The target is a DUF2493 domain-containing protein.

Target sequence: MRVLICAGRYYADSRLCRRVLEAFQRLHEVRVVIHGGSQFLGAHIEDWARETGAHIVRYPPNWQLHGKHAERLRNSFMLADSRPDIVLALPGGEDTEELLAQARVRGIQTLSVDAQ

Starting nanobody, numbered sequentially along the chain: QWQLVESGGGLVQAGGSLRLSCTASGFTSSILLMGWYRQTAGNEREWVAFITNGGNTAYADSVKGRFTISRDNAKNTVYLQMNSLKPEDTAVYYCAAAGSGRRYLAHWGQGTPVTVSS

Modelled complex:
Amino acid sequence: MRVLICAGRYYADSRLCRRVLEAFQRLHEVRVVIHGGSQFLGAHIEDWARETGAHIVRYPPNWQLHGKHAERLRNSFMLADSRPDIVLALPGGEDTEELLAQARVRGIQTLSVDAQ
Amino acid sequence: QWQLVESGGGLVQAGGSLRLSCTASGFTSSILLMGWYRQTAGNEREWVAFITNGGNTAYADSVKGRFTISRDNAKNTVYLQMNSLKPEDTAVYYCAAAGSGRRYLAHWGQGTPVTVSS
């Protein structure tokens, strides 16, 4: 299974992130972890992937080239290029809604994890 | 060895409510996730909701705000409260669980059918 993890720009709860990834691995063999290079979670996602032997694919925004459009353009390219089976959205609200909308248009299932 | 027993499905009018239950036996404190899938006649299986052993919940966007998953640890039971039901919620609902071992889905029971009439 190819799993894309996203979160709000400032979301930092790595324990929740790990719990969700670990649980998904038990139901579905997670072979590929896809993420957009979150400042707070990106390293934790990649550490988990290395610990479990999943492949890592990172899609950072190109702020230099695209300025204020960088995240939206990254999201479009990330979904097209990585072809995730599912998008797991950690708490993020508006920060993640554009990505989720694009995923739904592409027929990719999305799940939103509630804040505690 | 895990067993999952689902109940609570039925026929309901649009706007109505149903509460599904799933009781797990044979598991220990190592259950990491329990949840619900649904399948329509189009052979599409989709996640509906899940809850972790820590109480964290997640929902499909199509049900968020209308469905609530909860867990009664004393009874090893997970509930899906379905409010404001729509005809597109018509499906067979399946319970699933993941443990800490090298387990896949523990059981796919017969499922519990839910029909929402207009």

All structures and binding effects described here are computed predictions, and none is an experimental measurement.

## Mutant 1

The binder receives Leu33Trp in CDR1 and Ser100Asn in CDR3. Leu33 originally rests against Ala23 in a target helix, and Ser100 makes a backbone hydrogen bond to target Arg26. As a result of these substitutions, much predicted affinity is lost, and the starting sequence remains the working design. No reliable bound arrangement emerges. Tryptophan may be too large to fit against the helix, but neither change is isolated.

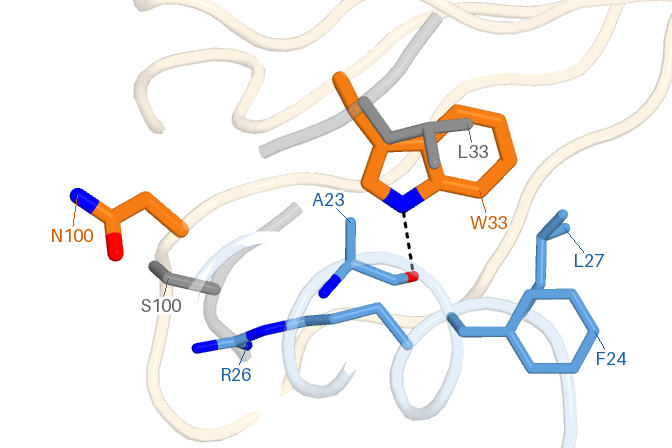
Leu33Trp and Ser100Asn near target Ala23, Phe24, Arg26 and Leu27, with old side chains gray, new ones orange and target residues blue. Each close-up shows one of several predicted models, with close polar atoms joined by dashes; the text goes by what most predictions agree on, which may be fewer bonds.

## Mutant 2

Asn56Ser shortens a CDR2 residue that lies against target Leu16 and Gln116 and hydrogen-bonds to target Arg19 and Gln116. The binder carrying it is predicted to underperform the working design. Ser56 only grazes target Leu16 and Arg19, and binder Gly54 loses its backbone hydrogen bond to target Gln116. Serine is probably too short to maintain asparagine's polar contacts.

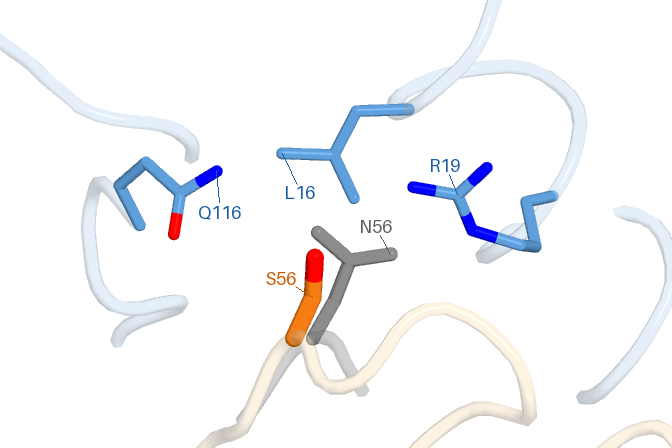
Asn56Ser with target Leu16, Arg19 and Gln116.

## Mutant 3

Ser100Asp places an acid at the CDR3 position whose backbone bonds to target Arg26. Per the model, it probably leaves recognition of the target intact, and the working design is unchanged. Asp100 has only marginal contact with that arginine, and the bond from binder Gly54 to target Gln116 disappears. Nearby opposite charges evidently do not guarantee a salt bridge.

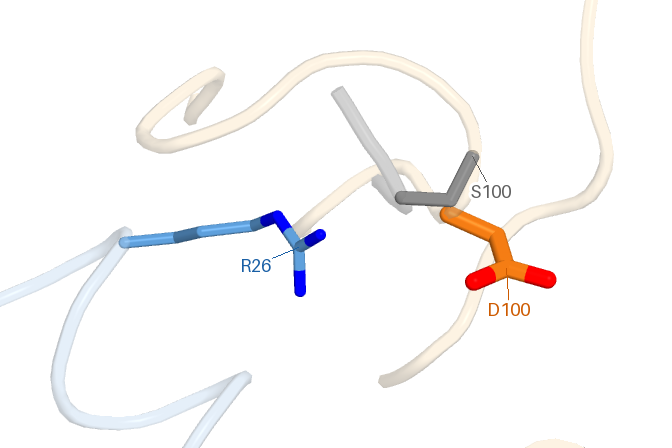
Ser100Asp beside target Arg26, with the previous binder overlaid on the new pose.

## Mutant 4

Asn56Asp is combined with Gly101Thr in CDR3. Asn56 contacts target Leu16, Arg19 and Gln116, whereas Gly101 scarcely reaches target Arg26. With these substitutions, predicted affinity is gained, and both enter the working design.

Asp56 stays against target Leu16, forms a salt bridge with Arg19 and hydrogen-bonds to the backbone of Gln116, although binder Gly54 loses its bond to that glutamine. Thr101 makes no persistent contact. The new charge pair is the likelier explanation, though this mutant alone cannot separate the two changes.

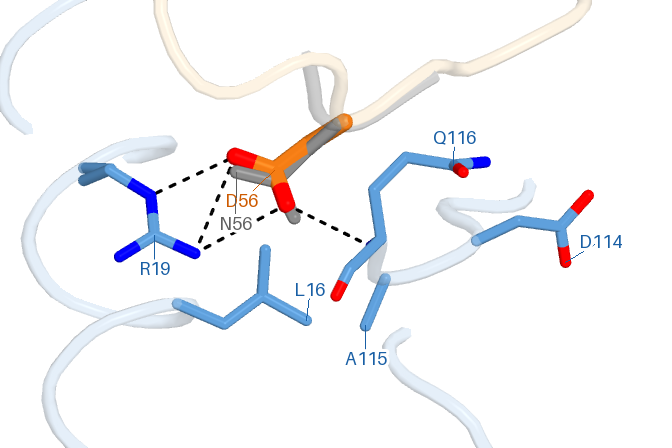
Asn56Asp with target Leu16, Arg19 and Asp114 through Gln116.

## Mutant 5

Leu33Trp is paired with Asp56Ala. In the working design, Leu33 touches target Ala23 and Leu27, and Asp56 holds the salt bridge to target Arg19. This binder is predicted to fall far short of the working design, and it cannot be placed on the target with confidence. Loss of the carboxylate and crowding by tryptophan could each contribute.

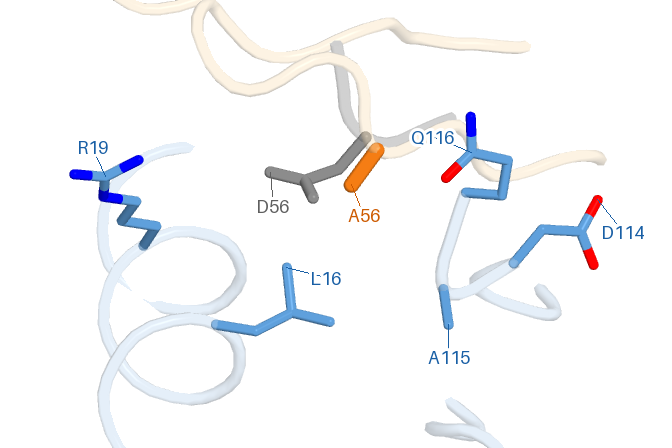
Asp56Ala with target Leu16, Arg19 and Asp114 through Gln116.

## Mutant 6

Asp56Tyr and Thr101Trp introduce two aromatic side chains. Asp56 engages target Leu16, Arg19 and Gln116, while Thr101 has no regular partner on the target. In the model, the pair probably impairs recognition severely, and it is not retained. No dependable complex is obtained. Tyrosine cannot reproduce the salt bridge, and the added bulk at either site may also interfere.

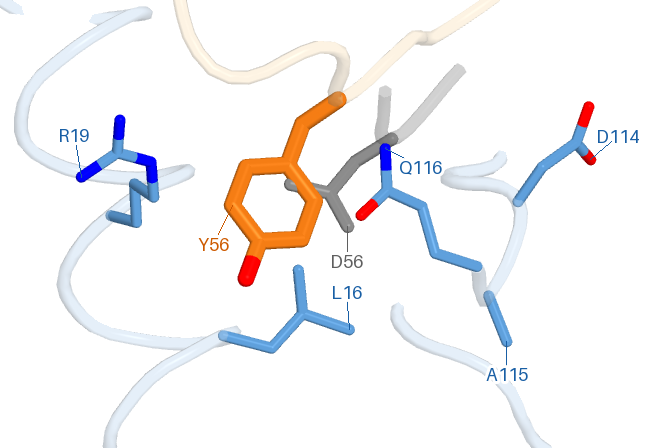
Asp56Tyr near target Leu16, Arg19 and Gln116.

## Mutant 7

Leu32Glu replaces a CDR1 residue lying against target Arg26, and Thr101Tyr replaces one with no lasting target contact. Predicted affinity is neither gained nor lost, so the working design stands. Glu32 lies against the same arginine without forming a salt bridge, and Tyr101 remains unengaged. Both positions appear tolerant, probably because they are peripheral to the interface.

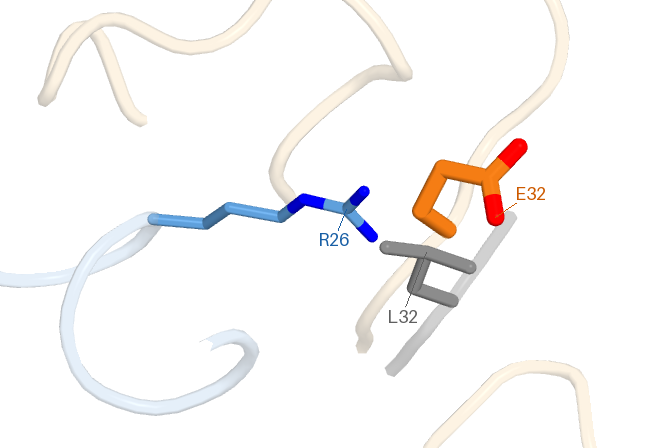
Leu32Glu beside target Arg26.

## Mutant 8

Gly99Ala and Ala106Ile enlarge two CDR3 residues. Gly99 brushes target Arg26, and Ala106 sits against target Leu27. The resulting binder is predicted to underperform the working design by a wide margin.

Both local contacts persist, but binder Trp47 loses a hydrogen bond to target His28, and binder Asp61 loses its packing against target Arg104. The larger side chains may alter the loop and shift how the framework sits, although either substitution could be responsible.

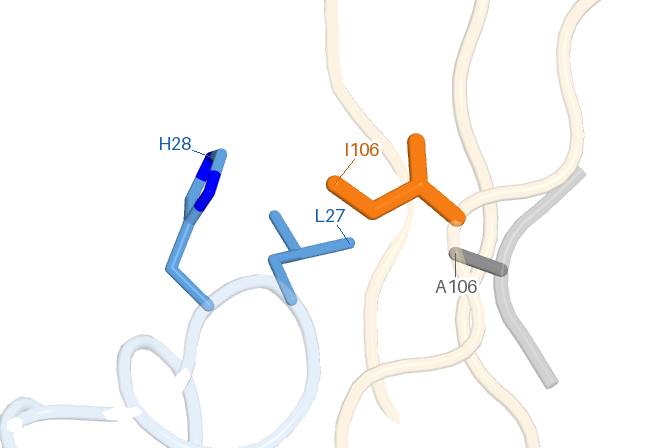
Ala106Ile near target Leu27 and His28, with the previous binder overlaid on the new pose.

## Mutant 9

Asp56Thr changes the partner of target Arg19, and Ala106Phe changes a residue touching target Leu27. According to the model, recognition is probably much impaired, and neither is kept. Thr56 preserves contact with target Leu16 but lacks the salt bridge and the hydrogen bond to target Gln116. Phe106, despite its size, finds no stable contact. Losses at both sites plausibly contribute.

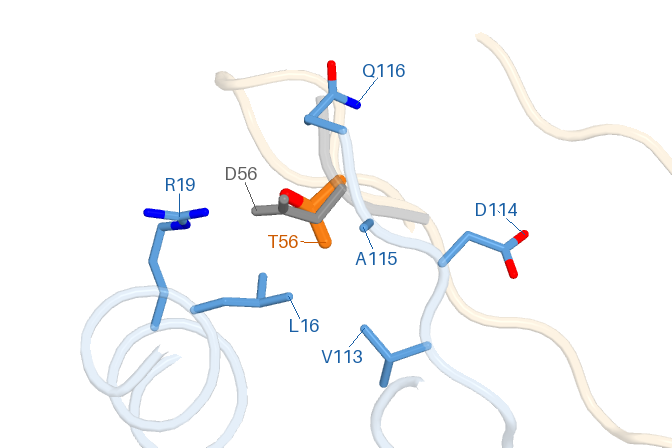
Asp56Thr with target Leu16, Arg19 and Val113 through Gln116.

## Mutant 10

Arg102Pro and Ala106Pro put two prolines into CDR3. Arg102 only skims target Arg26, and Ala106 rests on target Leu27. As a result, computed affinity rises, and both substitutions join the working design.

The prolines make the same contacts as their predecessors, so contacts do not explain the gain. They may stiffen the loop in a suitable shape, and removing a positive charge near target Arg26 may also help. Their separate contributions are unknown.

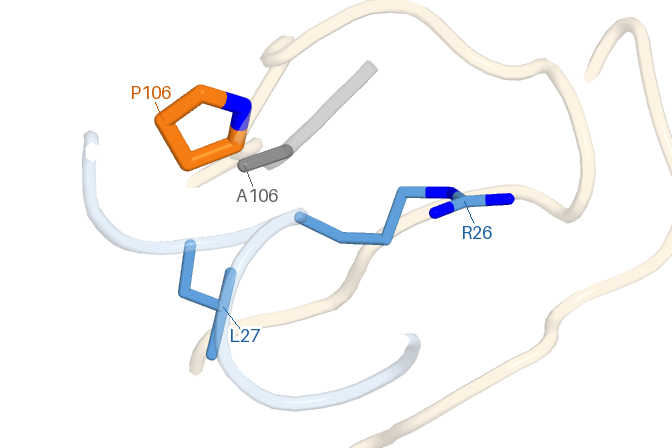
Ala106Pro with target Arg26 and Leu27.

## Mutant 11

Leu32Trp enlarges the CDR1 side chain that leans on target Arg26. The binder carrying it matches the working design in predicted binding and is not carried forward. Trp32 meets the same arginine and acquires no further partner. The similar behavior of leucine, glutamate and tryptophan suggests an exposed position with little chemical preference.

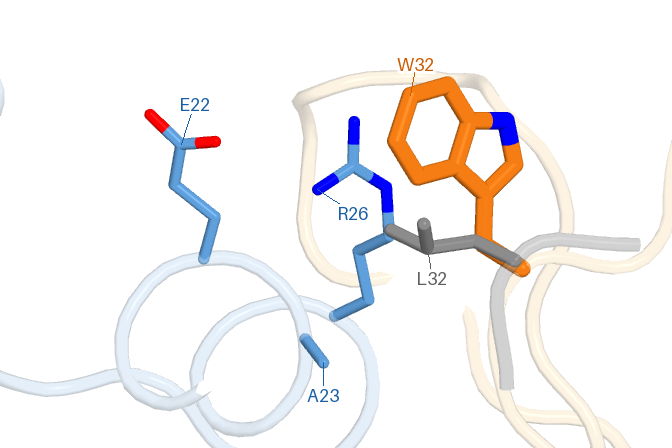
Leu32Trp with target Glu22, Ala23 and Arg26.

## Mutant 12

Asp56Asn restores the original amide in place of the acid that contacts target Leu16, Arg19 and Gln116. Per the model, this probably impairs recognition, and Asp56 stays.

Asn56 touches target Leu16 and Gln116 without the salt bridge or hydrogen bond. Other contacts rearrange: binder Phe50 gains target Val20 and Phe24, for example, while binder Leu33 loses target Leu27. Because the two side chains are nearly equal in size, this single substitution points to the value of negative charge at position 56.

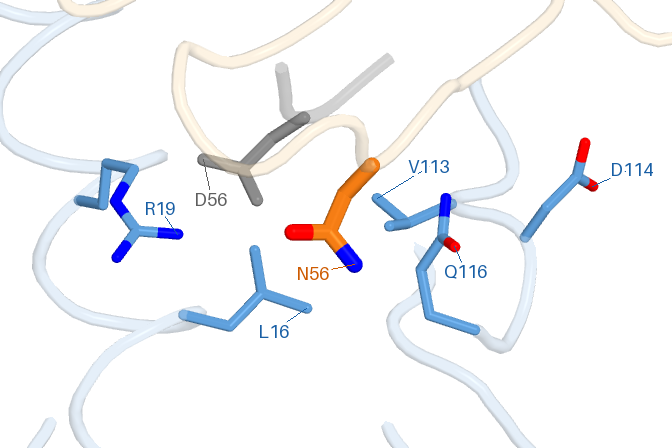
Asp56Asn with target Leu16, Arg19, Val113, Asp114 and Gln116.

## Mutant 13

Ala97Met lengthens a CDR3 residue in faint contact with target Leu27. Modelled affinity is essentially unchanged, and the working design keeps alanine. Met97 engages that leucine no more closely, suggesting that its extra length adds little to the interface. A few contacts elsewhere lapse without evident cost, including a hydrogen bond from binder Thr57 to target Asp114.

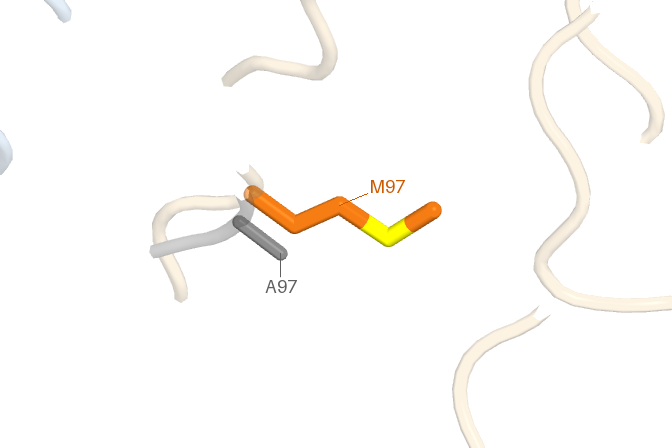
Ala97Met, with no target residue near enough to be drawn.

## Mutant 14

Leu33Pro alters the CDR1 residue seated against target Ala23 and Leu27. This binder is predicted to outperform the working design and takes its place.

Pro33 keeps both contacts. Binder Phe50 gains packing against target Val20 and Phe24, and binder Thr52 also reaches Val20. Meanwhile, binder Leu32 loses its packing and Ser100 its backbone bond with target Arg26, and binder Ala98 leaves target Leu27. The compact ring may let CDR2 settle more closely onto the hydrophobic face of the helix.

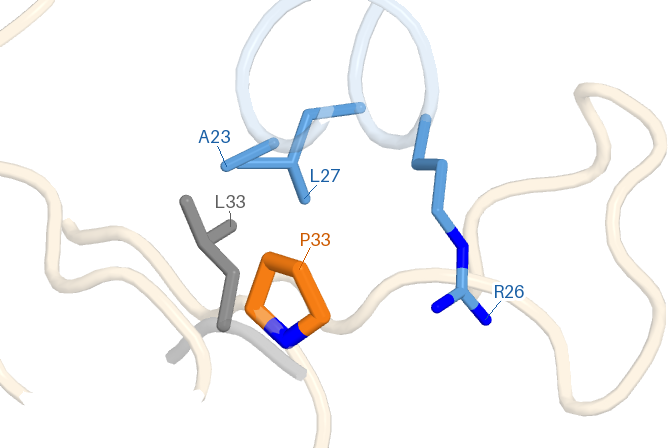
Leu33Pro with target Ala23, Arg26 and Leu27.

## Mutant 15

Gly35Asp in CDR1 and Ser100Glu in CDR3 add two acids. The old residues make only glancing contact with target Leu27 and Arg26, respectively. The model indicates that recognition is probably greatly weakened, and the pair is discarded. No trustworthy binding geometry is found. Burying a charge at position 35 near the target leucine is a plausible cause, since position 100 tolerates aspartate in mutant 3, but this is not tested separately.

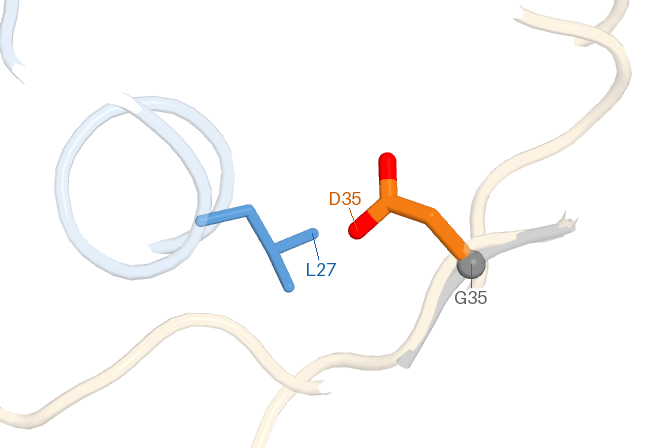
Gly35Asp near target Leu27, with the mutant overlaid on the earlier design's pose.

## Mutant 16

Gly35Leu accompanies Tyr104Thr in CDR3. Gly35 hardly reaches target Leu27, whereas binder Tyr104 lies across target Leu27, His28 and Glu29. Together they bring neither gain nor loss in predicted affinity, and the working design is unchanged.

Leu35 lightly touches target Leu27 and His28, and Thr104 has no sustained contact. Binder Arg45 gains a backbone hydrogen bond to target Gln109, binder Ala98 regains target Leu27, and binder Phe50 trades target Val20 and Leu111 for Ala23. The gains may offset the missing aromatic ring.

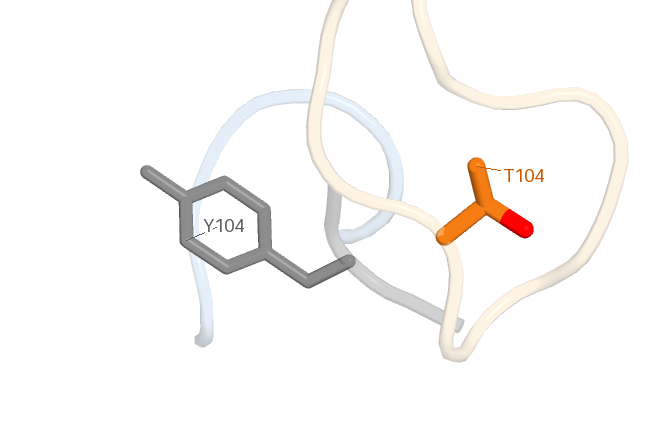
Tyr104Thr, with the previous binder overlaid on the new pose and no target residue near enough to be drawn.

## Mutant 17

Asp56Leu and Ala58Thr both fall in CDR2. Asp56 touches target Leu16 and pairs with Arg19, and Ala58 sits against Val113 on a target strand. The binder carrying them is expected to bind far less well than the working design, and its position on the target is unresolved. Leucine cannot form the salt bridge, and branched threonine may crowd the strand.

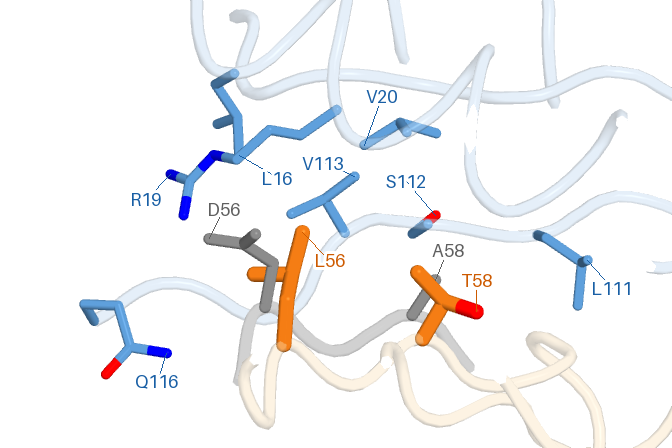
Asp56Leu and Ala58Thr with target residues including Leu16, Arg19, Val20 and Val113.

## Mutant 18

Pro33Leu is combined with Ser100Gly. Pro33 contacts target Ala23 and Leu27, and Ser100 now only grazes target Arg26. Per the model, the pair probably impairs recognition sharply, and it is not adopted.

Local contacts persist, and binder Ala96, Ala98 and Pro106 gain packing against target Leu27. However, binder Phe50 loses target Val20 and Phe24, and binder Trp47 loses packing against target Gln109. The Phe50 change reverses that of mutant 14, consistent with a role for proline, though glycine may also loosen CDR3.

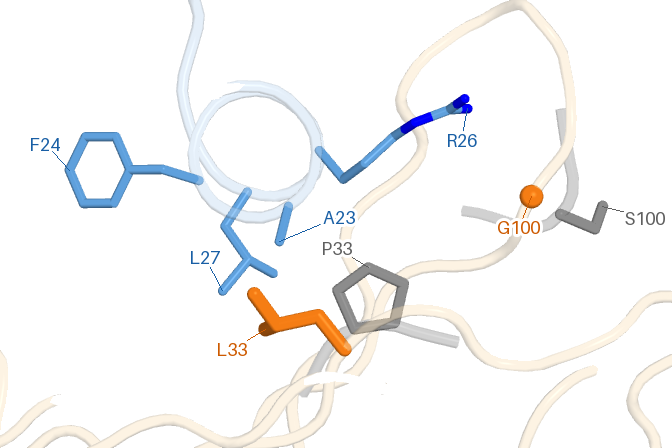
Pro33Leu and Ser100Gly with target Ala23, Phe24, Arg26 and Leu27.

## Final design and target preferences

The best design is mutant 14, which carries Leu33Pro, Asn56Asp, Gly101Thr, Arg102Pro and Ala106Pro. It is predicted to bind far better than the starting nanobody, and its interface is modelled with confidence.

Final sequence: QWQLVESGGGLVQAGGSLRLSCTASGFTSSILPMGWYRQTAGNEREWVAFITNGGDTAYADSVKGRFTISRDNAKNTVYLQMNSLKPEDTAVYYCAAAGSTPRYLPHWGQGTPVTVSS

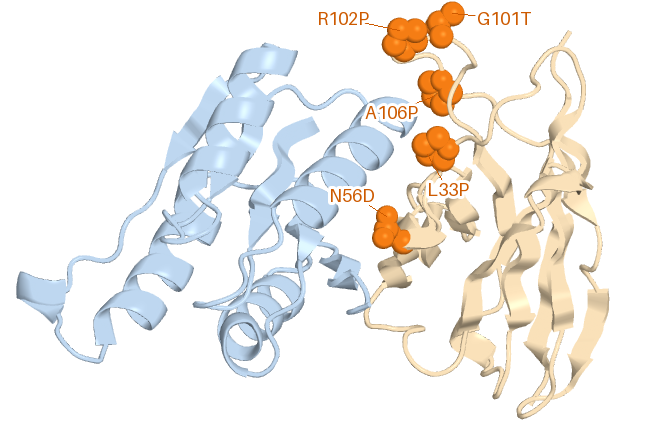
The final complex, with the target pale blue, the binder pale orange and side chains that differ from the start as orange spheres.

The predictions favor a binder that covers the target's hydrophobic helix and strand surface with aromatic residues. Binder Trp47 and Phe50 share target Phe24 and Leu111, while binder Tyr37 and Tyr104 meet target His28. Alongside them, binder Thr57 and Tyr59 pair backbone to backbone with target Asp114 and Ser112, and binder Asp61 forms a salt bridge with target Arg104. Of these binder residues only Tyr104 is varied, and it proves replaceable in combination with Gly35Leu.

The clearest predicted preferences are for aspartate at binder position 56, opposite target Arg19, and compact proline at 33, against target Ala23 and Leu27. Prolines at binder positions 102 and 106 are favored as a pair. Positions 32 and 97 accept larger residues without benefit, and acids placed near target Arg26 bring no gain.

The predictions argue against removing the charge at binder position 56. Less certainly, because the evidence comes from paired substitutions, they also disfavor tryptophan at 33, an acid at 35 and bulky hydrophobic side chains at 106.